Minibinder design against a Robertkochia four helix bundle protein

The target was a four helix bundle protein from Robertkochia, possibly a single domain of it: MNHLEIKSFEFSLNIVKFCKGLATEQKEYIISKQLLKSGTAIGANYREAAYAESRADFIHKMCISQKECNETIYWLDILQRSNDYDEEFQKQLKEEATVLMKLISKTILTAKRNRKAQKI

The starting minibinder was: NLALIAQLFFPILYAILIAEDFIKKNKGSEEGEKKIAEYKKIQKKEAEEQKKIIDKAPPGKTKDEAQNALNKLLEILS

Backbone model:
């Protein structure tokens, strides 16, 4: 939990910086806007999951964070094939988003197992 | 809403970086200063709407982060 909180916040800061550069230096306003929204929503939804009212509610909020992470990877994949702006930073963002996806997915699977076990 | 305030914080940081870049690129000419004035007017209205949302939030770290970022943005736009 603390590890995922730190990584998702740091990723959001990197997304803000990258999207600003993409908009101002490449005049790319469409993907940069979508990437800003989805990339920063990962951590925002994770923070909301900390205030979940039940395990089912926690899983739901984590699935929203997972969806935002998947959309972020989608936009990064499009950029990798369509725009060579700061390719090194693009690679870094893709690696960070992939790590976040693995952590979020594991958290959801663990929570689903624990919810099932408690009902038994 | 804590999630709403968290979702506002990163867009405000983005807006700070965009505003700083826009002002830097347009400073120093009569036409550029005219563009800066119009830009500030538009962005200040949006920032004041965001301020209303943030001011209604419960006290806490997320509210403080969003208020600090917004105050910096309003200072740039002043």
């Amino acid at each position: 939990m603390n590890h995922l909180e730190i990584k998702s916040f740091e990723f959001s800061l990197n997304i803000v910086k990258f999207c600003k550069g993409l908009a101002t230096e490449q005049k790319e306003y469409i993907i940069s806007k979508q990437l800003l929204k989805s990339g920063t929503a990962i951590g925002a939804n994770y923070r909301e999951a900390a205030y979940a009212e039940s395990r089912a509610d926690f899983i739901h909020k984590m699935c929203i964070s997972q969806k935002e992470c998947n959309e972020t990877i989608y936009w990064l994949d499009i950029l990798q094939r369509s725009n060579d702006y700061d390719e090194e930073f693009q690679k870094q963002l893709k690696e960070e988003a992939t790590v976040l996806m693995k952590l979020i997915s594991k958290t959801i699977l663990t929570a689903k197992r624990n919810r099932k076990a408690q009902k038994i | 809403n804590l999630a709403l305030i968290a979702q506002l914080f990163f867009p405000i940081l983005y807006a700070i970086l965009i505003a700083e870049d826009f002002i830097k690129k347009n400073k120093g000419s009569e036409e550029g200063e005219k563009k800066i004035a119009e830009y500030k007017k538009i962005q200040k209205k949006e920032a004041e709407e965001q301020k209303k949302i943030i001011d209604k939030a419960p006290p806490g770290k997320t509210k403080d982060e969003a208020q600090n970022a917004l105050n910096k943005l309003l200072e740039i736009l002043s």

All structures and binding effects described here are computed predictions, not measurements.

The first mutant, F10L/L13M/Y14R/D21N, had a much lower predicted affinity than the starting design. All four swaps lay in binder helix 1. F10 had rested against target F9, S12, L13, V16 and T40, and Y14 against target V16, C19, K20 and L36, while binder L13 and D21 made smaller contacts. The mutant could not be placed reliably on the target. Losing both aromatic rings from this largely nonpolar surface was a plausible cause, though no swap was isolated.

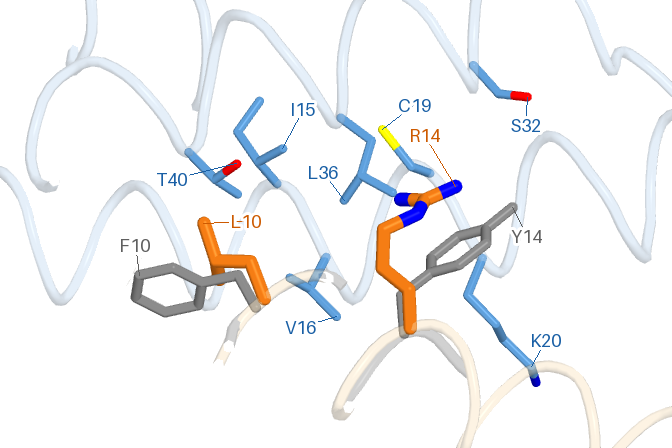
F10L and Y14R laid onto the earlier design's pose near target V16, C19, K20, L36 and T40, with old side chains gray, new ones orange and target residues blue. Only one of the repeated predictions is pictured each time, with dashes for its possible hydrogen bonds; the text goes by what most predictions agree on, which may be fewer bonds.

K25L, made on the starting design, was expected to reduce affinity sharply. Binder K25, in helix 1, had formed a hydrogen bond to the backbone of target T24, which a leucine side chain cannot do. The mutant's binding mode was uncertain, and one lost bond may not account for so large an effect.

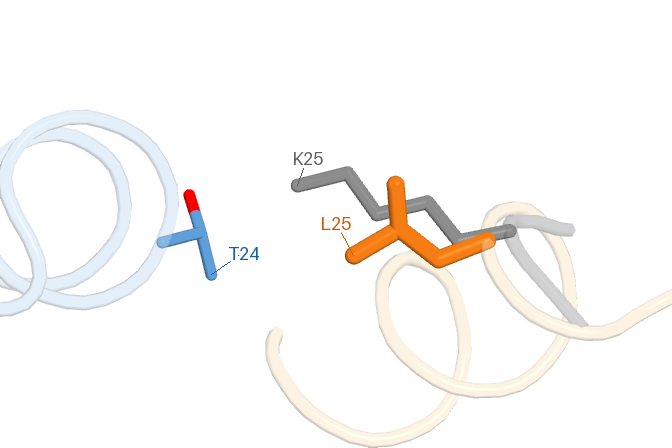
K25L laid onto the earlier design's pose, beside target T24.

With L2P, predicted affinity stayed about the same. Binder L2 had leaned on target Y51, and the proline kept no lasting contact. That contact therefore seemed dispensable, and proline is usually tolerated in the first turn of a helix. The starting design was kept.

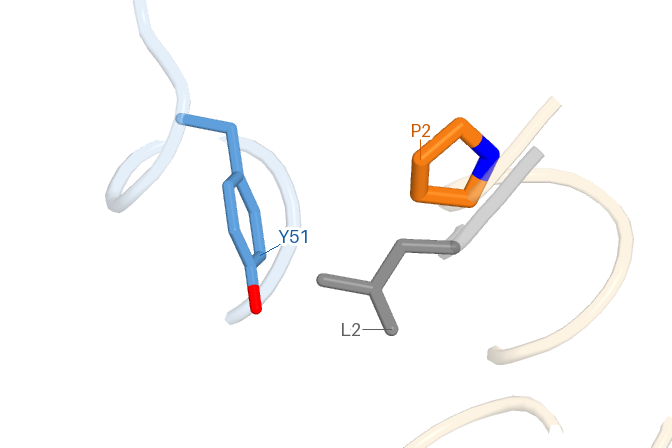
L2P beside target Y51.

A3L made the modelled interaction far weaker. Binder A3, early in helix 1, had sat against target E48, and with leucine there the complex had no dependable arrangement. The helix probably approached the target too closely at this point to fit a bulky side chain.

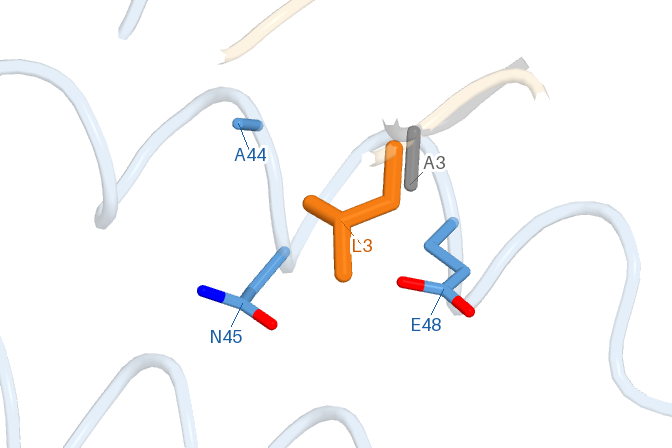
A3L with target A44, N45 and E48.

For T62A, predicted affinity was lower. From binder helix 3, T62 had made a hydrogen bond to target R47, whereas alanine, lacking the hydroxyl, did not engage the target. This suggested that a polar partner for the arginine was worth keeping.

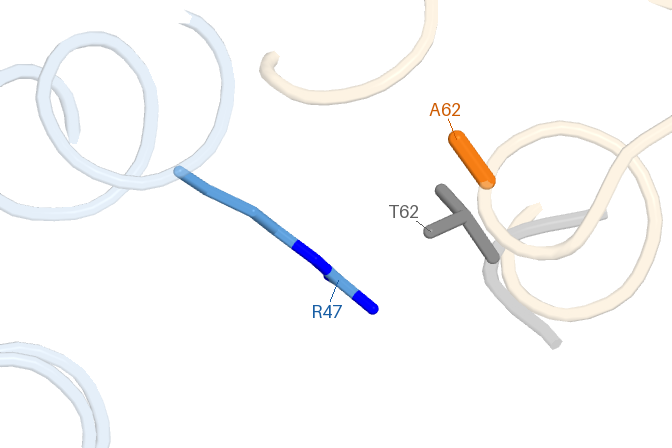
T62A near target R47.

F10N was expected to reduce affinity greatly. The binder's phenylalanine had covered the patch formed by target F9, S12, L13, V16 and T40, and no trustworthy complex emerged with asparagine. A small polar amide is a poor substitute for a broad hydrophobic ring, and this single swap pointed to F10 as an anchor.

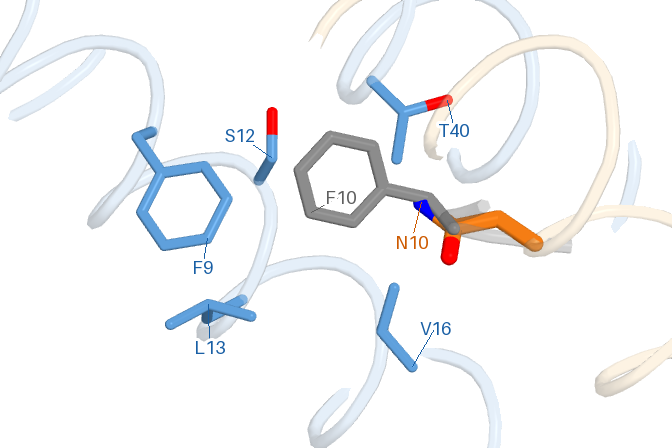
F10N with target F9, S12, L13, V16 and T40.

L2I/Q50Y/P58E/E75S strengthened the modelled interaction and became the best design so far. Where binder L2 had touched target Y51, I2 also reached target E48. The unchanged binder Q7 gained a hydrogen bond to the backbone of target K37 and came to lie against target T40 and A41. Positions 50 (helix 2), 58 (a loop) and 75 (helix 3) stayed clear of the target before and after. Helix 1 may have seated more closely, but the gain could not be assigned to any one swap.

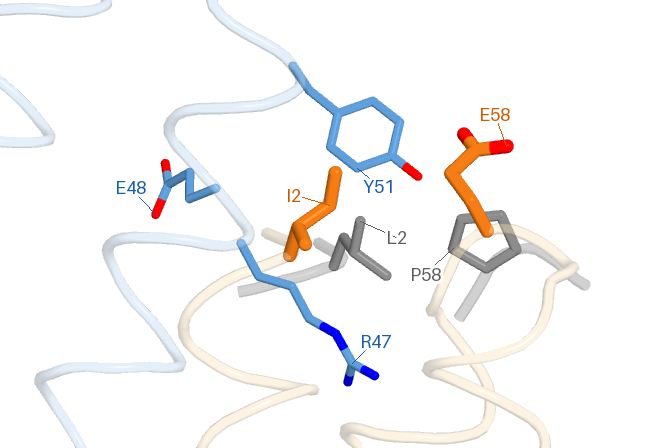
L2I and P58E, shown with target R47, E48 and Y51.

Adding the binder swap E48A to this new design lowered predicted affinity. The position, in helix 2, had no persistent contact with the target as either glutamate or alanine. Elsewhere, binder Q7 lost its close fit against target T40. The effect may have passed through the binder's own fold, since the direct contacts explained little.

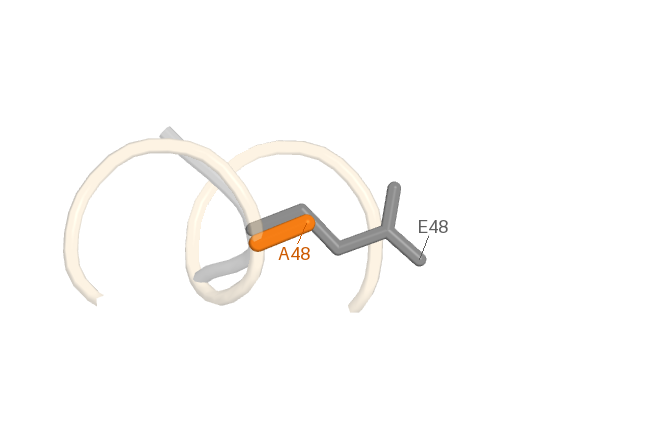
Binder E48A, with no target residue close enough to be drawn.

Predicted affinity fell steeply with the binder swap L13A. This helix 1 leucine had only grazed target L13 and V16, yet the alanine mutant had no well-defined position on the target. The leucine may have sealed the edge of the hydrophobic patch or braced helix 1 within the binder.

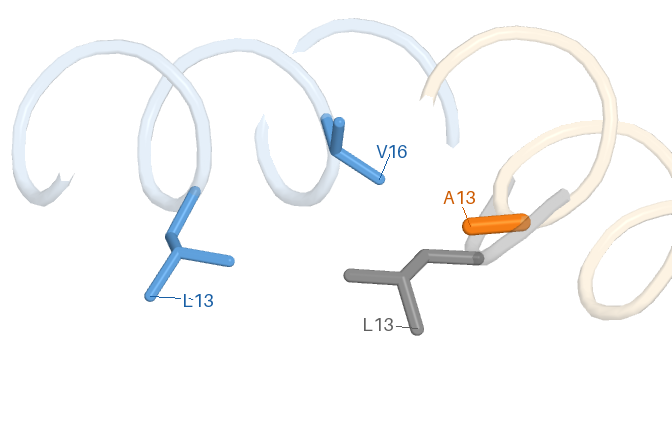
Binder L13A near target L13 and V16.

L73A also gave a far weaker modelled interaction. Binder L73, in helix 3, had not been part of the interface, so lost target contacts did not explain why the complex became uncertain. Trimming a large hydrophobic side chain could have loosened the core that held the binding helices in place.

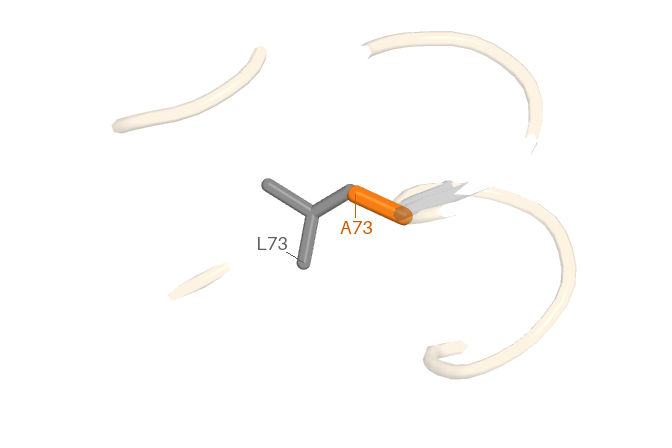
L73A laid onto the earlier design's pose, with no target residue close enough to be drawn.

P11E was expected to enhance affinity greatly, and it became the best design so far, retaining L2I/Q50Y/P58E/E75S. Neither residue at binder position 11 made lasting contact with the target. Nearby, target A44 gained a contact with binder A3 and lost one with binder Q7. Proline in mid-helix lacks a backbone amide hydrogen and tends to cause a kink, so glutamate probably let helix 1 form more regularly right beside F10.

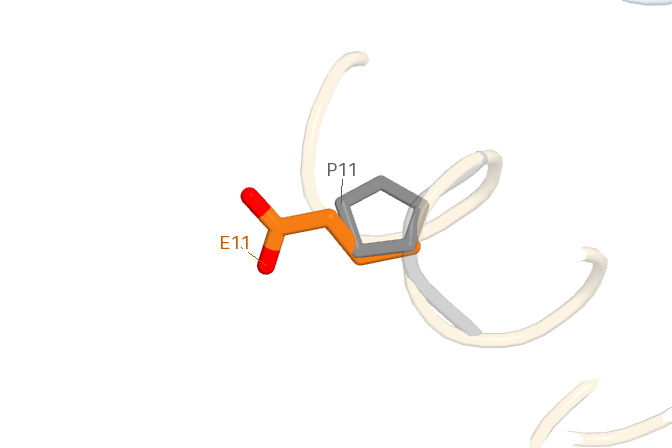
P11E, with no target residue close enough to be drawn.

Against the design now carrying P11E, F10M/Y14H/I18V/E65S had a much lower predicted affinity. Binder F10 and Y14 had covered the surface around target V16, I18 had touched target K20, and E65 in helix 3 had formed a salt bridge with target R47. Where the mutant would sit was unclear. Flexible methionine, more polar histidine and shorter valine probably covered less surface, and serine could not supply the charge, but their shares were unknown.

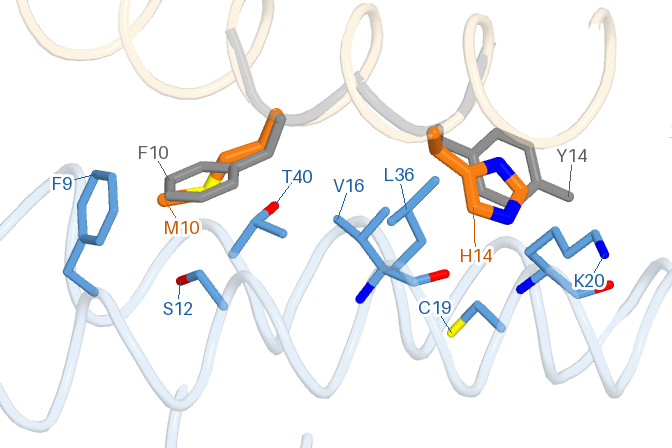
Y14H and F10M laid onto the earlier design's pose, with target F9, S12, V16, C19, K20, L36 and T40.

A6D/F9M/F10V/E65K weakened the modelled interaction severely. Binder A6 had faced target A44, and binder F9 had met the target's own F9. No convincing complex was found for the mutant. Aspartate brought a charge into a close nonpolar contact, two aromatic rings were lost, and lysine put a positive charge where E65 had paired with target R47. Any of these could have contributed.

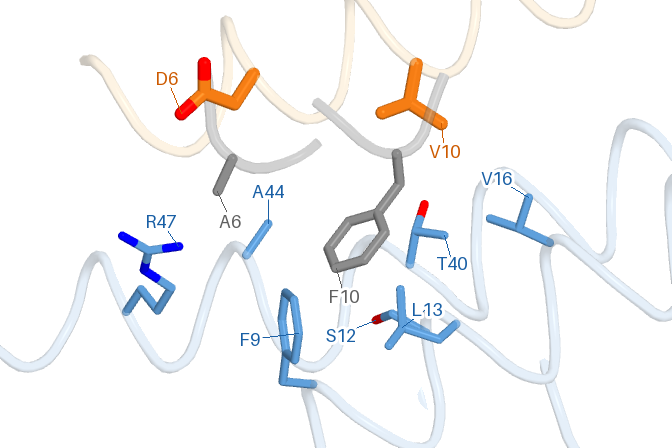
F10V and A6D with target F9, S12, L13, V16, T40, A44 and R47.

With N1L/Q7D/F10V/I18L, predicted affinity was again far lower. Binder N1 had only brushed target E48, and I18 had lain against target K20. Q7 had hydrogen-bonded to target T40 and the backbone of K37, a reach that the shorter aspartate might not match. The mutant's placement was unreliable, and shrinking F10 to valine was a likely contributor, though it was not tested alone.

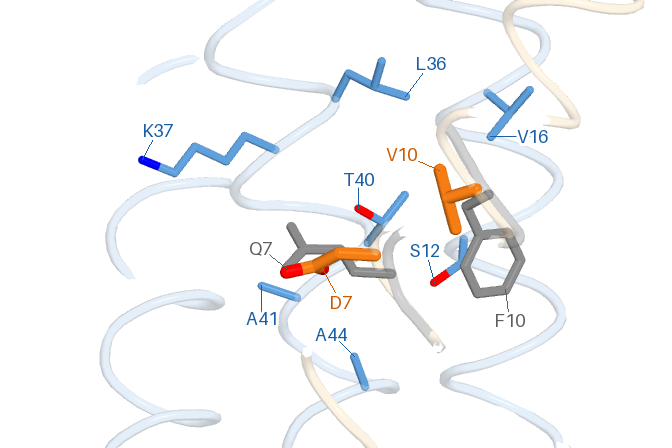
F10V and Q7D laid onto the earlier design's pose, with target S12, V16, L36, K37, T40, A41 and A44.

N1L/F10Q/D21S/K25E was expected to reduce affinity by a wide margin. In the best design so far, binder D21 formed a salt bridge with target K20, while N1 and K25 only skimmed target E48 and T24, respectively. The mutant yielded no clear binding mode. Serine gave up the charge pairing, and glutamine put a polar amide at position 10, much as F10N had, which might have been enough by itself.

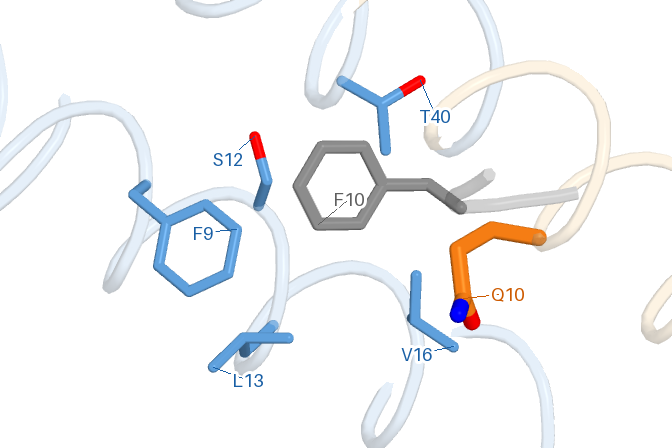
F10Q with target F9, S12, L13, V16 and T40.

Q7E left the modelled interaction about as strong as before. Binder Q7 had hydrogen-bonded to target T40 and the K37 backbone and had touched target A41. Glutamate lost both bonds but lay against target A41 and A44. Those bonds thus appeared nonessential, at least with a replacement of similar size and shape. Q7 was kept.

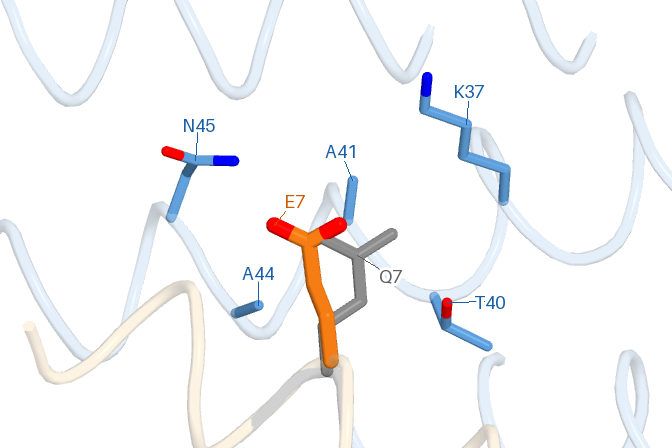
Q7E with target K37, T40, A41, A44 and N45.

Predicted affinity dropped heavily for the binder swaps A3V/F9M/L13N/E65M. By this stage binder A3 was tucked against target A44, N45 and E48, with a backbone hydrogen bond to E48. The mutant could not be positioned with confidence. Branched valine may have crowded that spot, as leucine seemed to earlier. The other swaps removed the ring facing target F9, made binder position 13 polar and took away the charge paired with target R47, so the cause remained open.

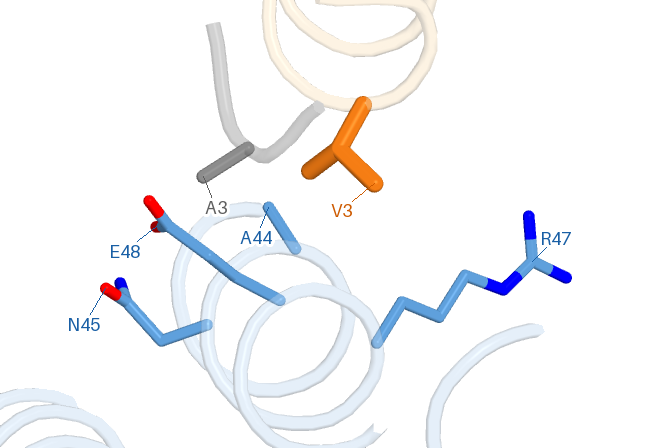
A3V with target A44, N45, R47 and E48.

I2N/Q7T/L13M/D21L made the modelled interaction much weaker. Binder I2 had lain along target R47, E48 and Y51, Q7 had bonded to target K37 and T40, and D21 had paired with target K20. The new contacts were too uncertain to read. Because positions 2 and 7 had each tolerated a swap, the lost salt bridge or the change at binder L13 was a reasonable suspect, although asparagine and threonine had not been tried alone.

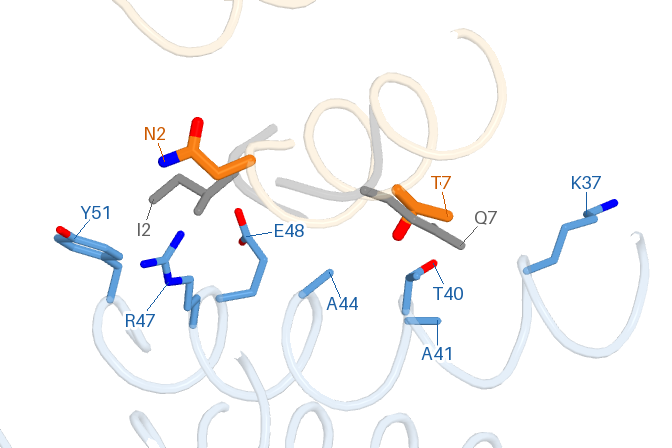
Q7T and I2N with target K37, T40, A41, A44, R47, E48 and Y51.

For I2A/Y14L/L17A/S75E, predicted affinity was far lower. Binder Y14 and L17 had both pressed against target K20, with Y14 also reaching target V16, C19 and L36. S75E restored the starting residue at a position away from the interface. No reliable complex was obtained. Smaller side chains at 2, 14 and 17 probably left target surface uncovered, including the hydrocarbon stem of K20.

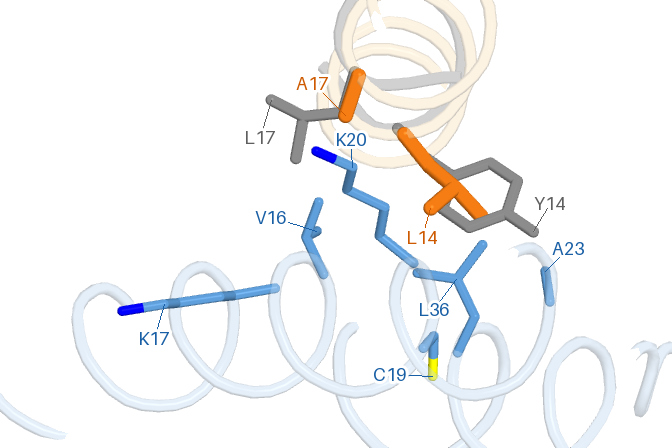
Y14L and L17A with target V16, K17, C19, K20, A23 and L36.

The best design overall carried L2I/P11E/Q50Y/P58E/E75S. Its predicted affinity was far higher than that of the starting design, and its interface was modelled with confidence.

Its sequence was: NIALIAQLFFEILYAILIAEDFIKKNKGSEEGEKKIAEYKKIQKKEAEEYKKIIDKAEPGKTKDEAQNALNKLLSILS

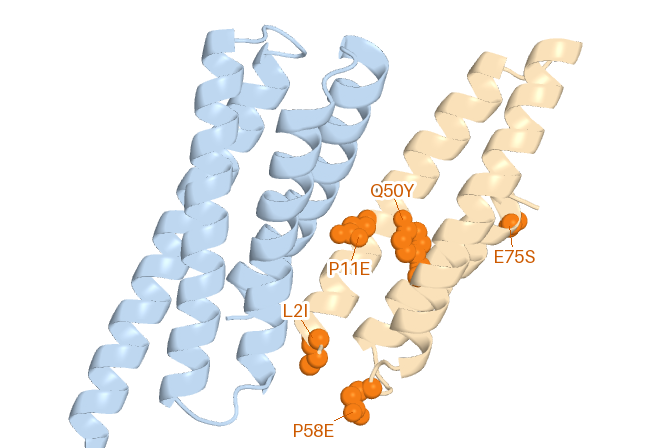
The whole final complex, with the target pale blue, the binder pale orange and the side chains that differ from the start as orange spheres.

The predictions favored an interface carried mainly by binder helix 1, with large hydrophobic side chains at its center. Binder F10 covered the patch around target L13, V16 and T40, and every mutant that replaced it had much lower predicted affinity. Binder F9, Y14, L17 and I18 extended this surface from target F9 to K20, although they were only ever swapped in groups. Near target A44 and E48, the models favored small residues at binder positions 3 and 6, with direct evidence only for A3. Positions 2 and 7 allowed some variation.

Around this center, the favored design offered polar partners: binder D21 for target K20, and T62 and E65 for target R47. Of these, only T62 was tested alone. Binder K25, near target T24, was also worth keeping despite its slight final contact. Binder K61 remained close to the like-charged target R47 and was never varied.

The predictions argued against a small or polar residue at binder position 10, bulk at position 3 and proline at position 11 in the middle of the binding helix. They also argued against trimming binder L13, E48 or L73 to alanine. Those residues had little or no contact with the target, but they appeared to support the shape that the binder presented to it.